# Fitting a nanobody to a DUF7673 protein

The target is a DUF7673 domain-containing protein from Burkholderiales, and the sequence shown may be just one domain of it. The binding site is mostly helical, with a few loop residues, and mixes acidic, polar and hydrophobic side chains.

Target sequence: MATLTDKEIEALRRLIGHAKRDSGQSRRVADFLLAWWNAAQCGGFDFTSMWGCDEAIIEDMITVFAFIGRNNAYPDSLGFESDFVAIIHEWRPELEE

Starting nanobody: QVQLVESGGGSVQAGGSLRLSCAASGNTSSIKIMGWFRQGPGKEREGVASINTKLGTTYYTDSVKGRFTISQDNAKNTIYLQMNSLKPEDTAMYFCAGASRITPGEWLESYVDYWGRGTQVTVSS

This is the structural model for those sequences.
């Protein structure tokens, strides 16, 4: 059963918080999270996009990426459905049309 | 409200093919994802395949990849499931399903807003 550690939860919640804002870094974080959620519909993540993010954000991406690589779980089944709906509304509104 | 009606089920020998259809009626503009679930004897209902009705992007569960193809005819509000190289373990009640929002890269019952009544597929050895 895939579960997030407290460290992973905190990292993911910080990333979600960034993704809900409207800045250049916010877009890069949203791209990262949505590539996990559904790359086919939301697009993949260009790894060099990390170079445009603050170091703390990069470290949180690394933490969450390690979880993703070890576990076959999507955010909705981990309890983050409403957060990802909000991110989609902000950064992929065309998918809601 | 939305109604989903399946057809095309039946009995077939292993290695054979069937094509399922699901026609949607009513407020079909509310449907973002359509797809198929199946429930075999003594098993939980599992997602088989889905399609984003606007983008045409698809999902398949691993056990059917390369054998099943989901497609759509948007003019008729209809999706199809072409099932080739059928195996006895594909025997199940197949349900058409619709979701009113896009889903992650998986197809689970928790995403479904509309269900059809189901059509039986039986594959004999």
């Amino acid at each position: 059963m895939a579960t997030l550690t407290d460290k992973e939860i905190e990292a993911l919640r910080r990333l979600i918080g960034h993704a809900k804002r409207d800045s250049g870094q916010s877009r890069r974080v949203a791209d990262f999270l949505l590539a996990w959620w559904n790359a086919a519909q939301c697009g993949g993540f260009d790894f060099t996009s990390m170079w445009g993010c603050d170091e703390a954000i990069i470290e949180d991406m690394i933490t969450v990426f390690a979880f993703i690589g070890r576990n076959n779980a999507y955010p909705d089944s981990l309890g983050f459905e409403s957060d990802f709906v909000a991110i989609i509304h902000e950064w992929r509104p065309e998918l809601e049309e | 409200q939305v109604q989903l009606v399946e057809s095309g089920g039946g009995s077939v020998q292993a290695g054979g093919s069937l094509r399922l259809s699901c026609a949607a009626s009513g407020n079909t503009s509310s449907i973002k994802i359509m797809g198929w679930f199946r429930q075999g004897p003594g098993k939980e209902r599992e997602g088989v395949a889905s399609i984003n009705t606007k983008l045409g992007t698809t999902y398949y569960t691993d056990s059917v990849k390369g054998r099943f193809t989901i497609s759509q005819d948007n003019a008729k509000n209809t999706i199809y499931l072409q099932m080739n190289s059928l195996k006895p373990e594909d025997t199940a009640m197949y349900f058409c399903a619709g979701a009113s929002r896009i889903t992650p890269g998986e197809w689970l019952e928790s995403y479904v807003d509309y269900w059809g009544r189901g059509t039986q597929v039986t594959v004999s050895s």

Numbering runs sequentially along each chain, not by an antibody scheme. All structures and binding outcomes here are computed predictions, not measurements.

At the start, the binder's CDR3 loop lies against target W37, N38 and Y74, while CDR2 meets target Q41 and L95. Each variant is made from the best design so far, called the template, and compared with it. Replacements always refer to the binder.

## 1. Positions 52, 55 and 105

N to V at position 52, L to V at 55 and G to D at 105 are together expected to hurt badly. No reliable pose emerges. In the template, N52 hydrogen-bonds to target Q41, L55 rests on target L95, and the G105 backbone bonds to target W37 and Y74. Any of these could be disturbed.

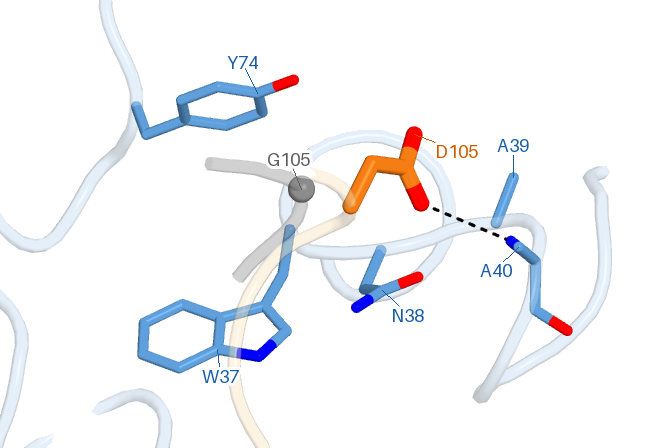
G to D at position 105 near target W37, N38 and Y74, with old side chains gray, new ones orange and target residues blue. Throughout, dashed lines are the polar contacts of just the one model drawn; only those that persist from model to model count as bonds in the text.

## 2. Positions 32, 33 and 102

With K to I at position 32, I to Y at 33 and I to V at 102, predicted affinity is much lower, and the binder's placement is uncertain. Isoleucine cannot keep K32's hydrogen bond to the target E97 backbone, and valine may be too short to fill I102's place against target W37, I88 and L95.

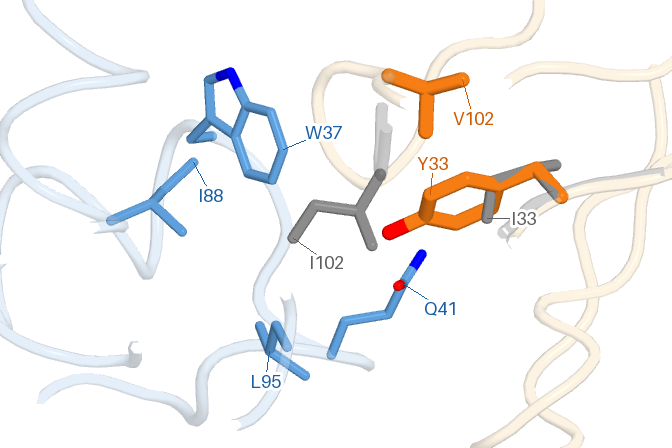
I to V at position 102 and I to Y at 33, overlaid on the template's pose near target W37, Q41, I88 and L95.

## 3. Position 33

I to T at position 33 is predicted to be tolerated, with about the same result as the template, which stays. This CDR1 isoleucine only grazes target Q41, and threonine makes no lasting contact, so there is apparently little to lose.

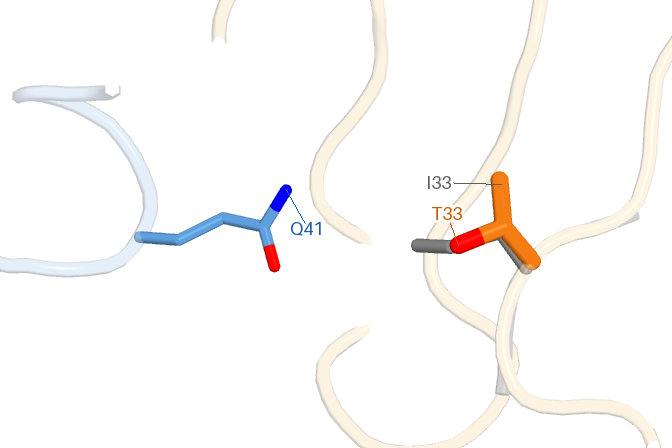
I to T at position 33 near target Q41.

## 4. Positions 103, 104 and 111

Predicted binding is far weaker after T to W at position 103, P to M at 104 and Y to H at 111. No dependable pose results. The template's T103 and P104 make backbone hydrogen bonds to target N38, and P104 nestles against target W37, Y74 and D76. Adding bulk and removing the rigid proline may reshape this stretch.

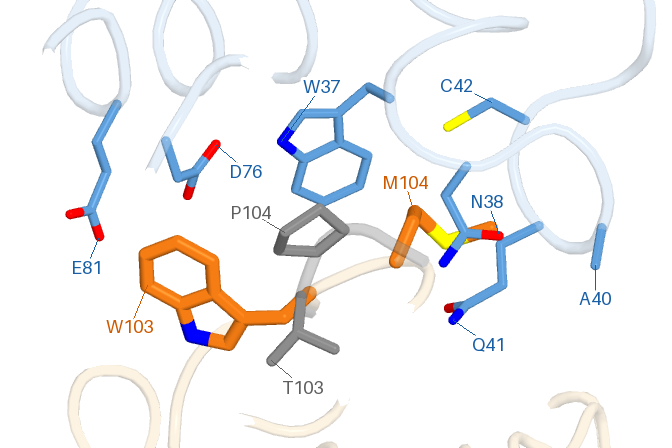
P to M at position 104 and T to W at 103, overlaid on the template's pose near target W37, N38 and D76.

## 5. Position 106

E to D at position 106 is expected to help, and this variant becomes the template. Aspartate keeps the negative charge on a shorter side chain and still leans on target Y74. Binder K54 loses its hydrogen bond to the target E94 backbone, so the contacts do not explain the gain.

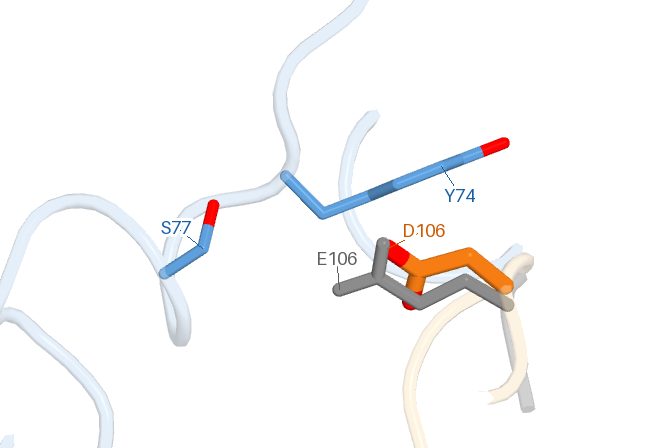
E to D at position 106 near target Y74 and S77.

## 6. Positions 55, 108 and 111

L to I at position 55, L to R at 108 and Y to H at 111 are predicted to be advantageous, and all are carried forward. I55 packs against target Q41 and L95, which leucine only brushes in the preceding template. Where L108 grazed target S77, R108 forms a salt bridge with target D76, a natural match of charges. H111, like the tyrosine, just skims that aspartate.

Binder I102 also trades packing on target W37 for a backbone hydrogen bond, and T103 gains a similar bond. The credit belongs to the replacements as a group.

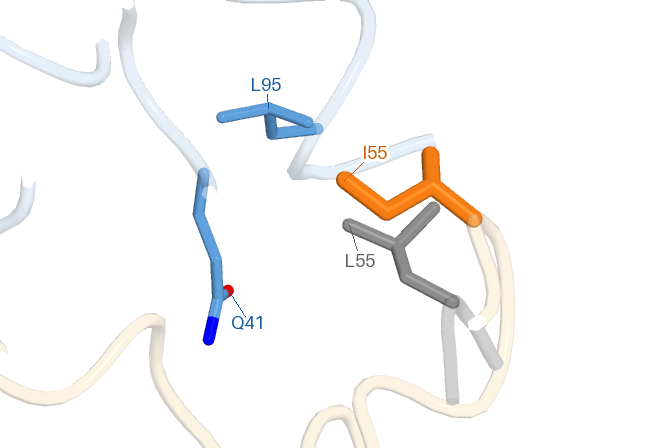
L to I at position 55 near target Q41 and L95.

## 7. Positions 33, 101 and 106

Combining I to T at position 33, R to H at 101 and D to V at 106 is expected to hurt greatly. R101's salt bridge with target E81 disappears, as the shorter, mostly neutral histidine finds no steady partner. V106 still touches target Y74 but has no charge. Since T33 was tolerated alone, the other replacements are likelier causes.

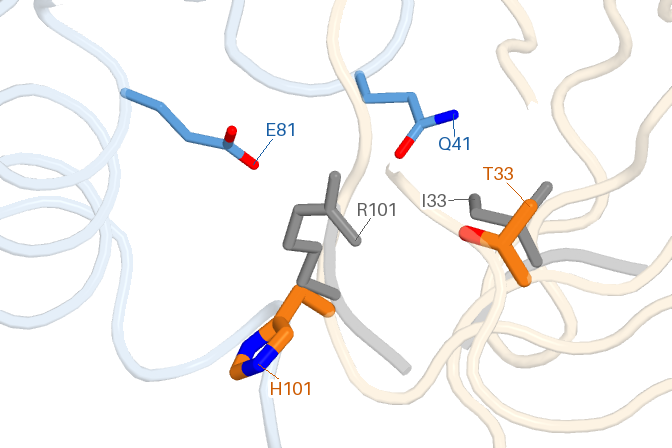
R to H at position 101 and I to T at 33, near target E81 and Q41.

## 8. Positions 33, 52 and 113

For I to T at position 33, N to S at 52 and D to S at 113, predicted affinity is higher, giving a new template. S52 stays against target Q41 without asparagine's hydrogen bond, and binder I102 picks up packing on target I88. Neither T33 nor S113 steadily touches the target. A smaller residue at 52 may let the binder settle closer, but no variant tests that alone.

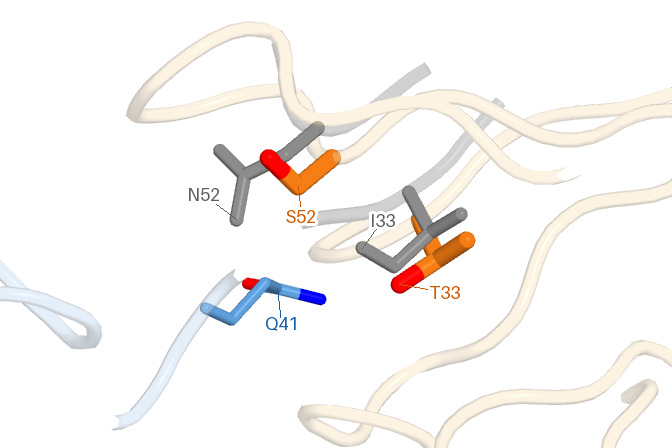
N to S at position 52 and I to T at 33, near target Q41.

## 9. Position 102

I to L at position 102 is predicted to be very damaging. Leucine keeps contact with target L95 and packs against target W37, but loses target I88 and the backbone bond to W37. Binder R108's salt bridge goes too, and new polar contacts elsewhere do not compensate. These side chains are the same size, which suggests that the position of the branch matters.

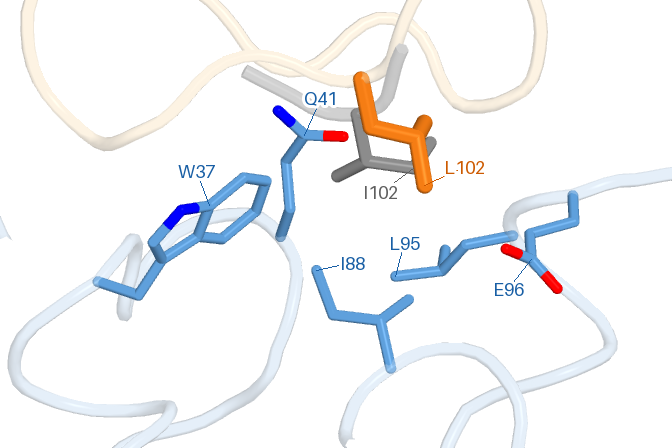
I to L at position 102 near target W37, I88 and L95.

## 10. Positions 54, 105 and 108

K to N at position 54, G to Y at 105 and R to K at 108 leave predicted binding much weaker, with no trustworthy pose. Asparagine cannot sustain K54's salt bridge with target E97, and tyrosine may crowd the backbone contact with target W37. Lysine at least keeps the charge that pairs with target D76.

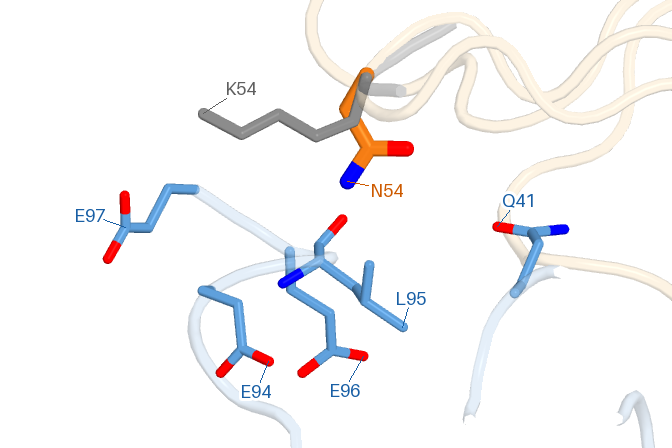
K to N at position 54, overlaid on the template's pose near target E94 and E97.

## 11. Positions 52, 55 and 57

Predicted affinity is far lower with S to F at position 52, I to L at 55 and T to S at 57. The pose is unresolved. All these CDR2 residues touch target Q41 in the template, with T57 also meeting target A40, so reshaping them together plausibly spoils a close fit.

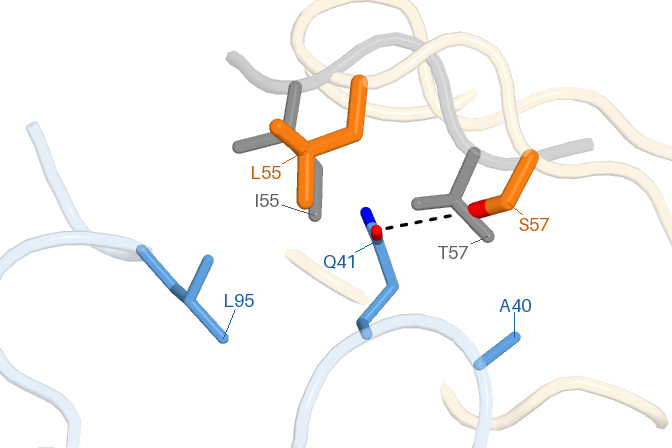
I to L at position 55 and T to S at 57, near target A40, Q41 and L95.

## 12. Positions 52, 104 and 106

S to Q at position 52, P to I at 104 and D to Q at 106 are expected to hurt severely, and no clear pose is found. The glutamines add length beside target Q41 and Y74, while isoleucine removes the proline ring seated against target W37, Y74 and D76. Their effects cannot be separated.

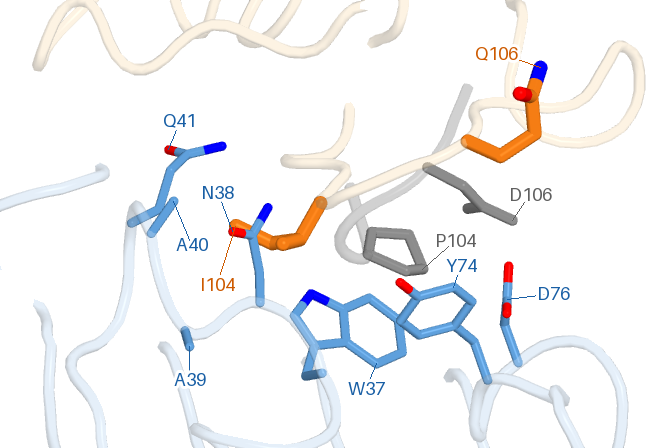
P to I at position 104 and D to Q at 106, overlaid on the template's pose near target W37, Y74 and D76.

## 13. Positions 57, 101 and 104

The set of T to V at position 57, R to K at 101 and P to V at 104 is predicted to be highly damaging. Its placement is unreliable. V57 roughly keeps threonine's shape, and K101 keeps the charge of an arginine that now rests on target V85. Valine cannot constrain the backbone as proline does, making position 104 a recurring suspect, though never tested alone.

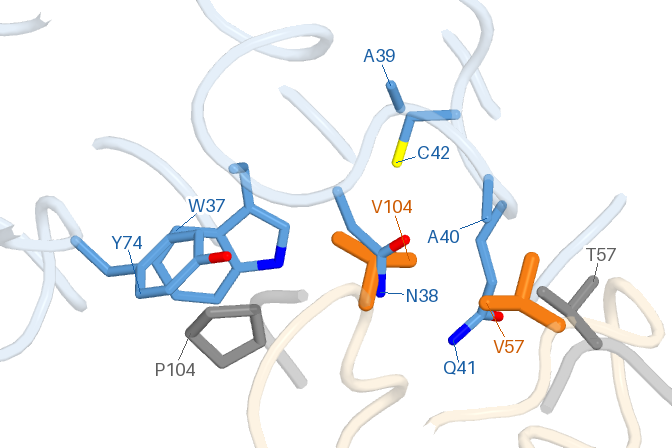
P to V at position 104 and T to V at 57, overlaid on the template's pose near target W37, A40, Q41 and Y74.

## 14. Position 105

After G to L at position 105, predicted binding is much weaker. Leucine gains packing on target Y74, but the backbone bonds from binder positions 105 and 102 to target W37 are lost, along with some CDR2 packing. Glycine probably allows a close approach that a side chain obstructs.

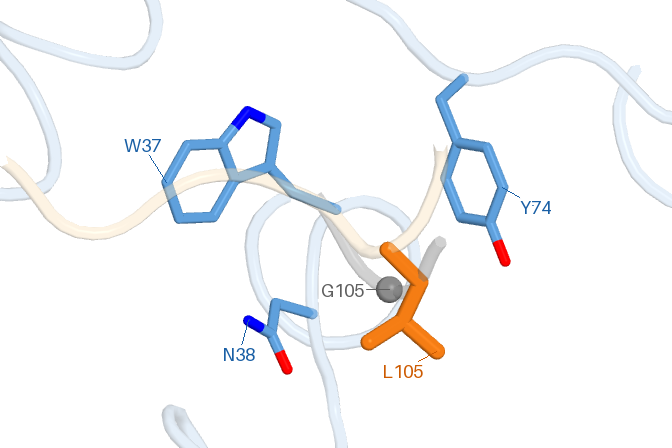
G to L at position 105 near target W37, N38 and Y74.

## 15. Positions 52, 55 and 110

S to Y at position 52, I to V at 55 and S to N at 110 are expected to hurt considerably. Y52 reaches target N38 with a hydrogen bond, yet binder P104 loses its own bond to that residue. The shorter V55 only skims target Q41 and L95, and position 110 remains marginal. The new contacts seem a poor exchange for the old.

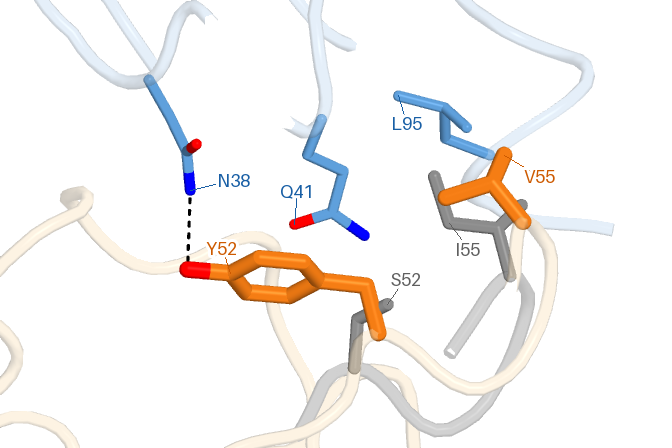
S to Y at position 52 and I to V at 55, near target N38, Q41 and L95.

## 16. Positions 52, 55 and 106

With S to F at position 52, I to L at 55 and D to G at 106, predicted affinity is sharply lower. F52 packs against target Q41 and L95, but binder L55 and T57 both lose Q41, perhaps displaced by the ring. G106, lacking a side chain, hardly meets target Y74.

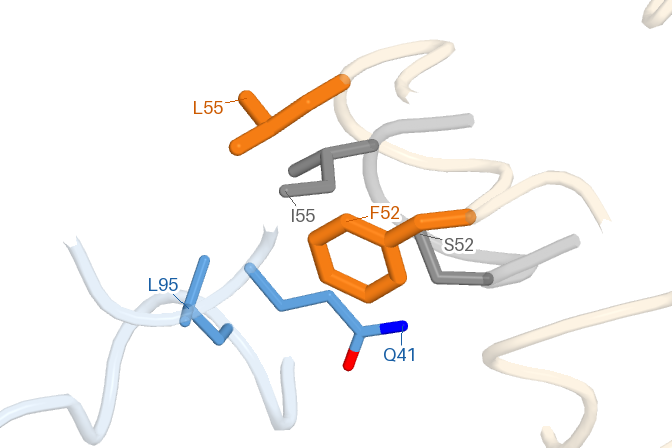
I to L at position 55 and S to F at 52, near target Q41 and L95.

## 17. Position 105

G to P at position 105 is predicted to be strongly damaging. Proline packs against target N38 and Y74, but the backbone bonds from binder positions 102, 103 and 105 to target W37 vanish. Proline has no backbone NH and restricts the chain's angles. As with leucine, extra packing appears unable to replace what glycine permits.

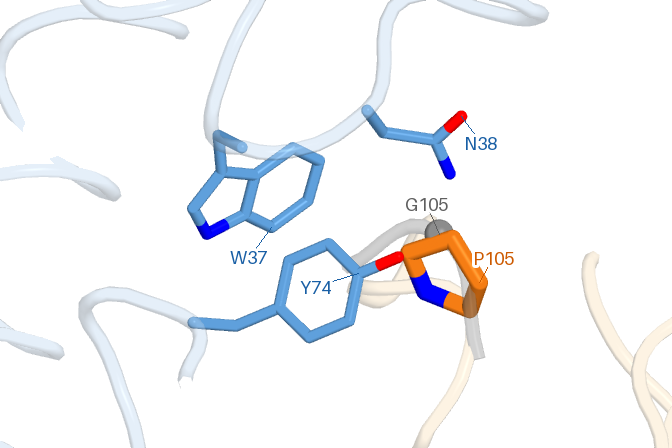
G to P at position 105 near target W37, N38 and Y74.

## 18. Positions 33, 55 and 106

Predicted binding is far weaker for T to S at position 33, I to L at 55 and D to L at 106, and no convincing pose remains. T33 has no steady contact, and earlier templates accommodate L55. That points tentatively to the hydrophobic replacement of D106 beside target Y74.

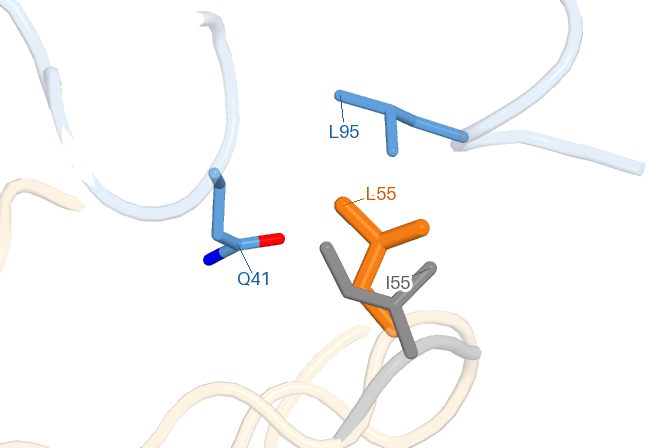
I to L at position 55, overlaid on the template's pose near target Q41 and L95.

## 19. Position 103

T to D at position 103 is expected to hurt badly, leaving the pose uncertain. T103 bonds to target W37 and N38 through its backbone, so the contacts alone do not explain this. Threonine's branched shape may support the loop, or a negative charge may be unwelcome near this acidic surface.

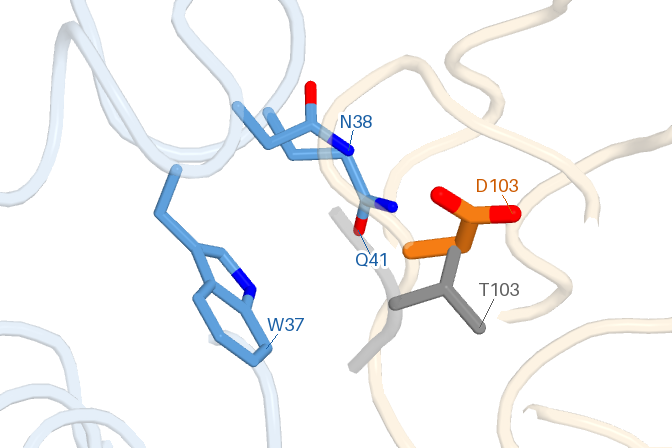
T to D at position 103, overlaid on the template's pose near target W37, N38 and Q41.

## What this target wants

The best design is variant 8, with a confidently modelled interface and far stronger predicted binding than the starting nanobody. It carries the new residues T33, S52, I55, D106, R108, H111 and S113.

Final nanobody: QVQLVESGGGSVQAGGSLRLSCAASGNTSSIKTMGWFRQGPGKEREGVASISTKIGTTYYTDSVKGRFTISQDNAKNTIYLQMNSLKPEDTAMYFCAGASRITPGDWRESHVSYWGRGTQVTVSS

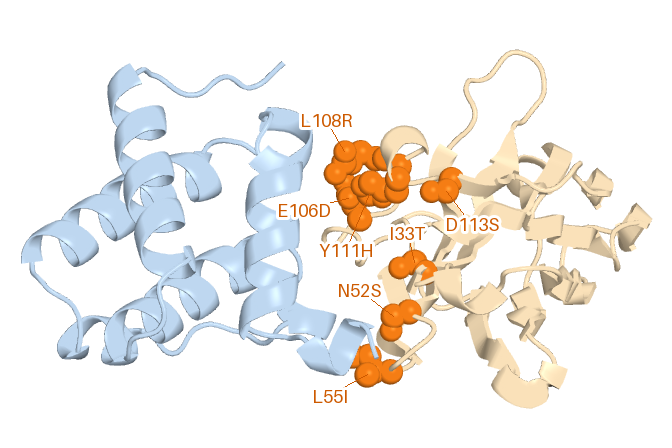
The final complex, with the target pale blue, the binder pale orange and side chains that differ from the start as orange spheres.

The predictions favor an intact CDR3 stretch of I102, T103, P104 and G105, whose backbone bonds to target W37 and N38. Single replacements support isoleucine at 102 against target I88 and L95, threonine at 103, glycine at 105, and aspartate over glutamate at 106 beside target Y74. The case for proline at 104 comes only from combined replacements.

Around this core, and also on combined evidence, they favor small S52, branched hydrophobic I55 and compact T57 against target Q41. Binder K54 and R108 supply positive charge for target E97 and D76, H111 hydrogen-bonds to target D76, and the long side chain of R101 rests on target V85. Position 33 appears more forgiving.

The predictions argue against bulk at 52, a side chain at 105, aspartate at 103, leucine at 102 and, less certainly, losing the acid at 106. Above all, they disfavor new packing that costs the backbone hydrogen bonds to target W37.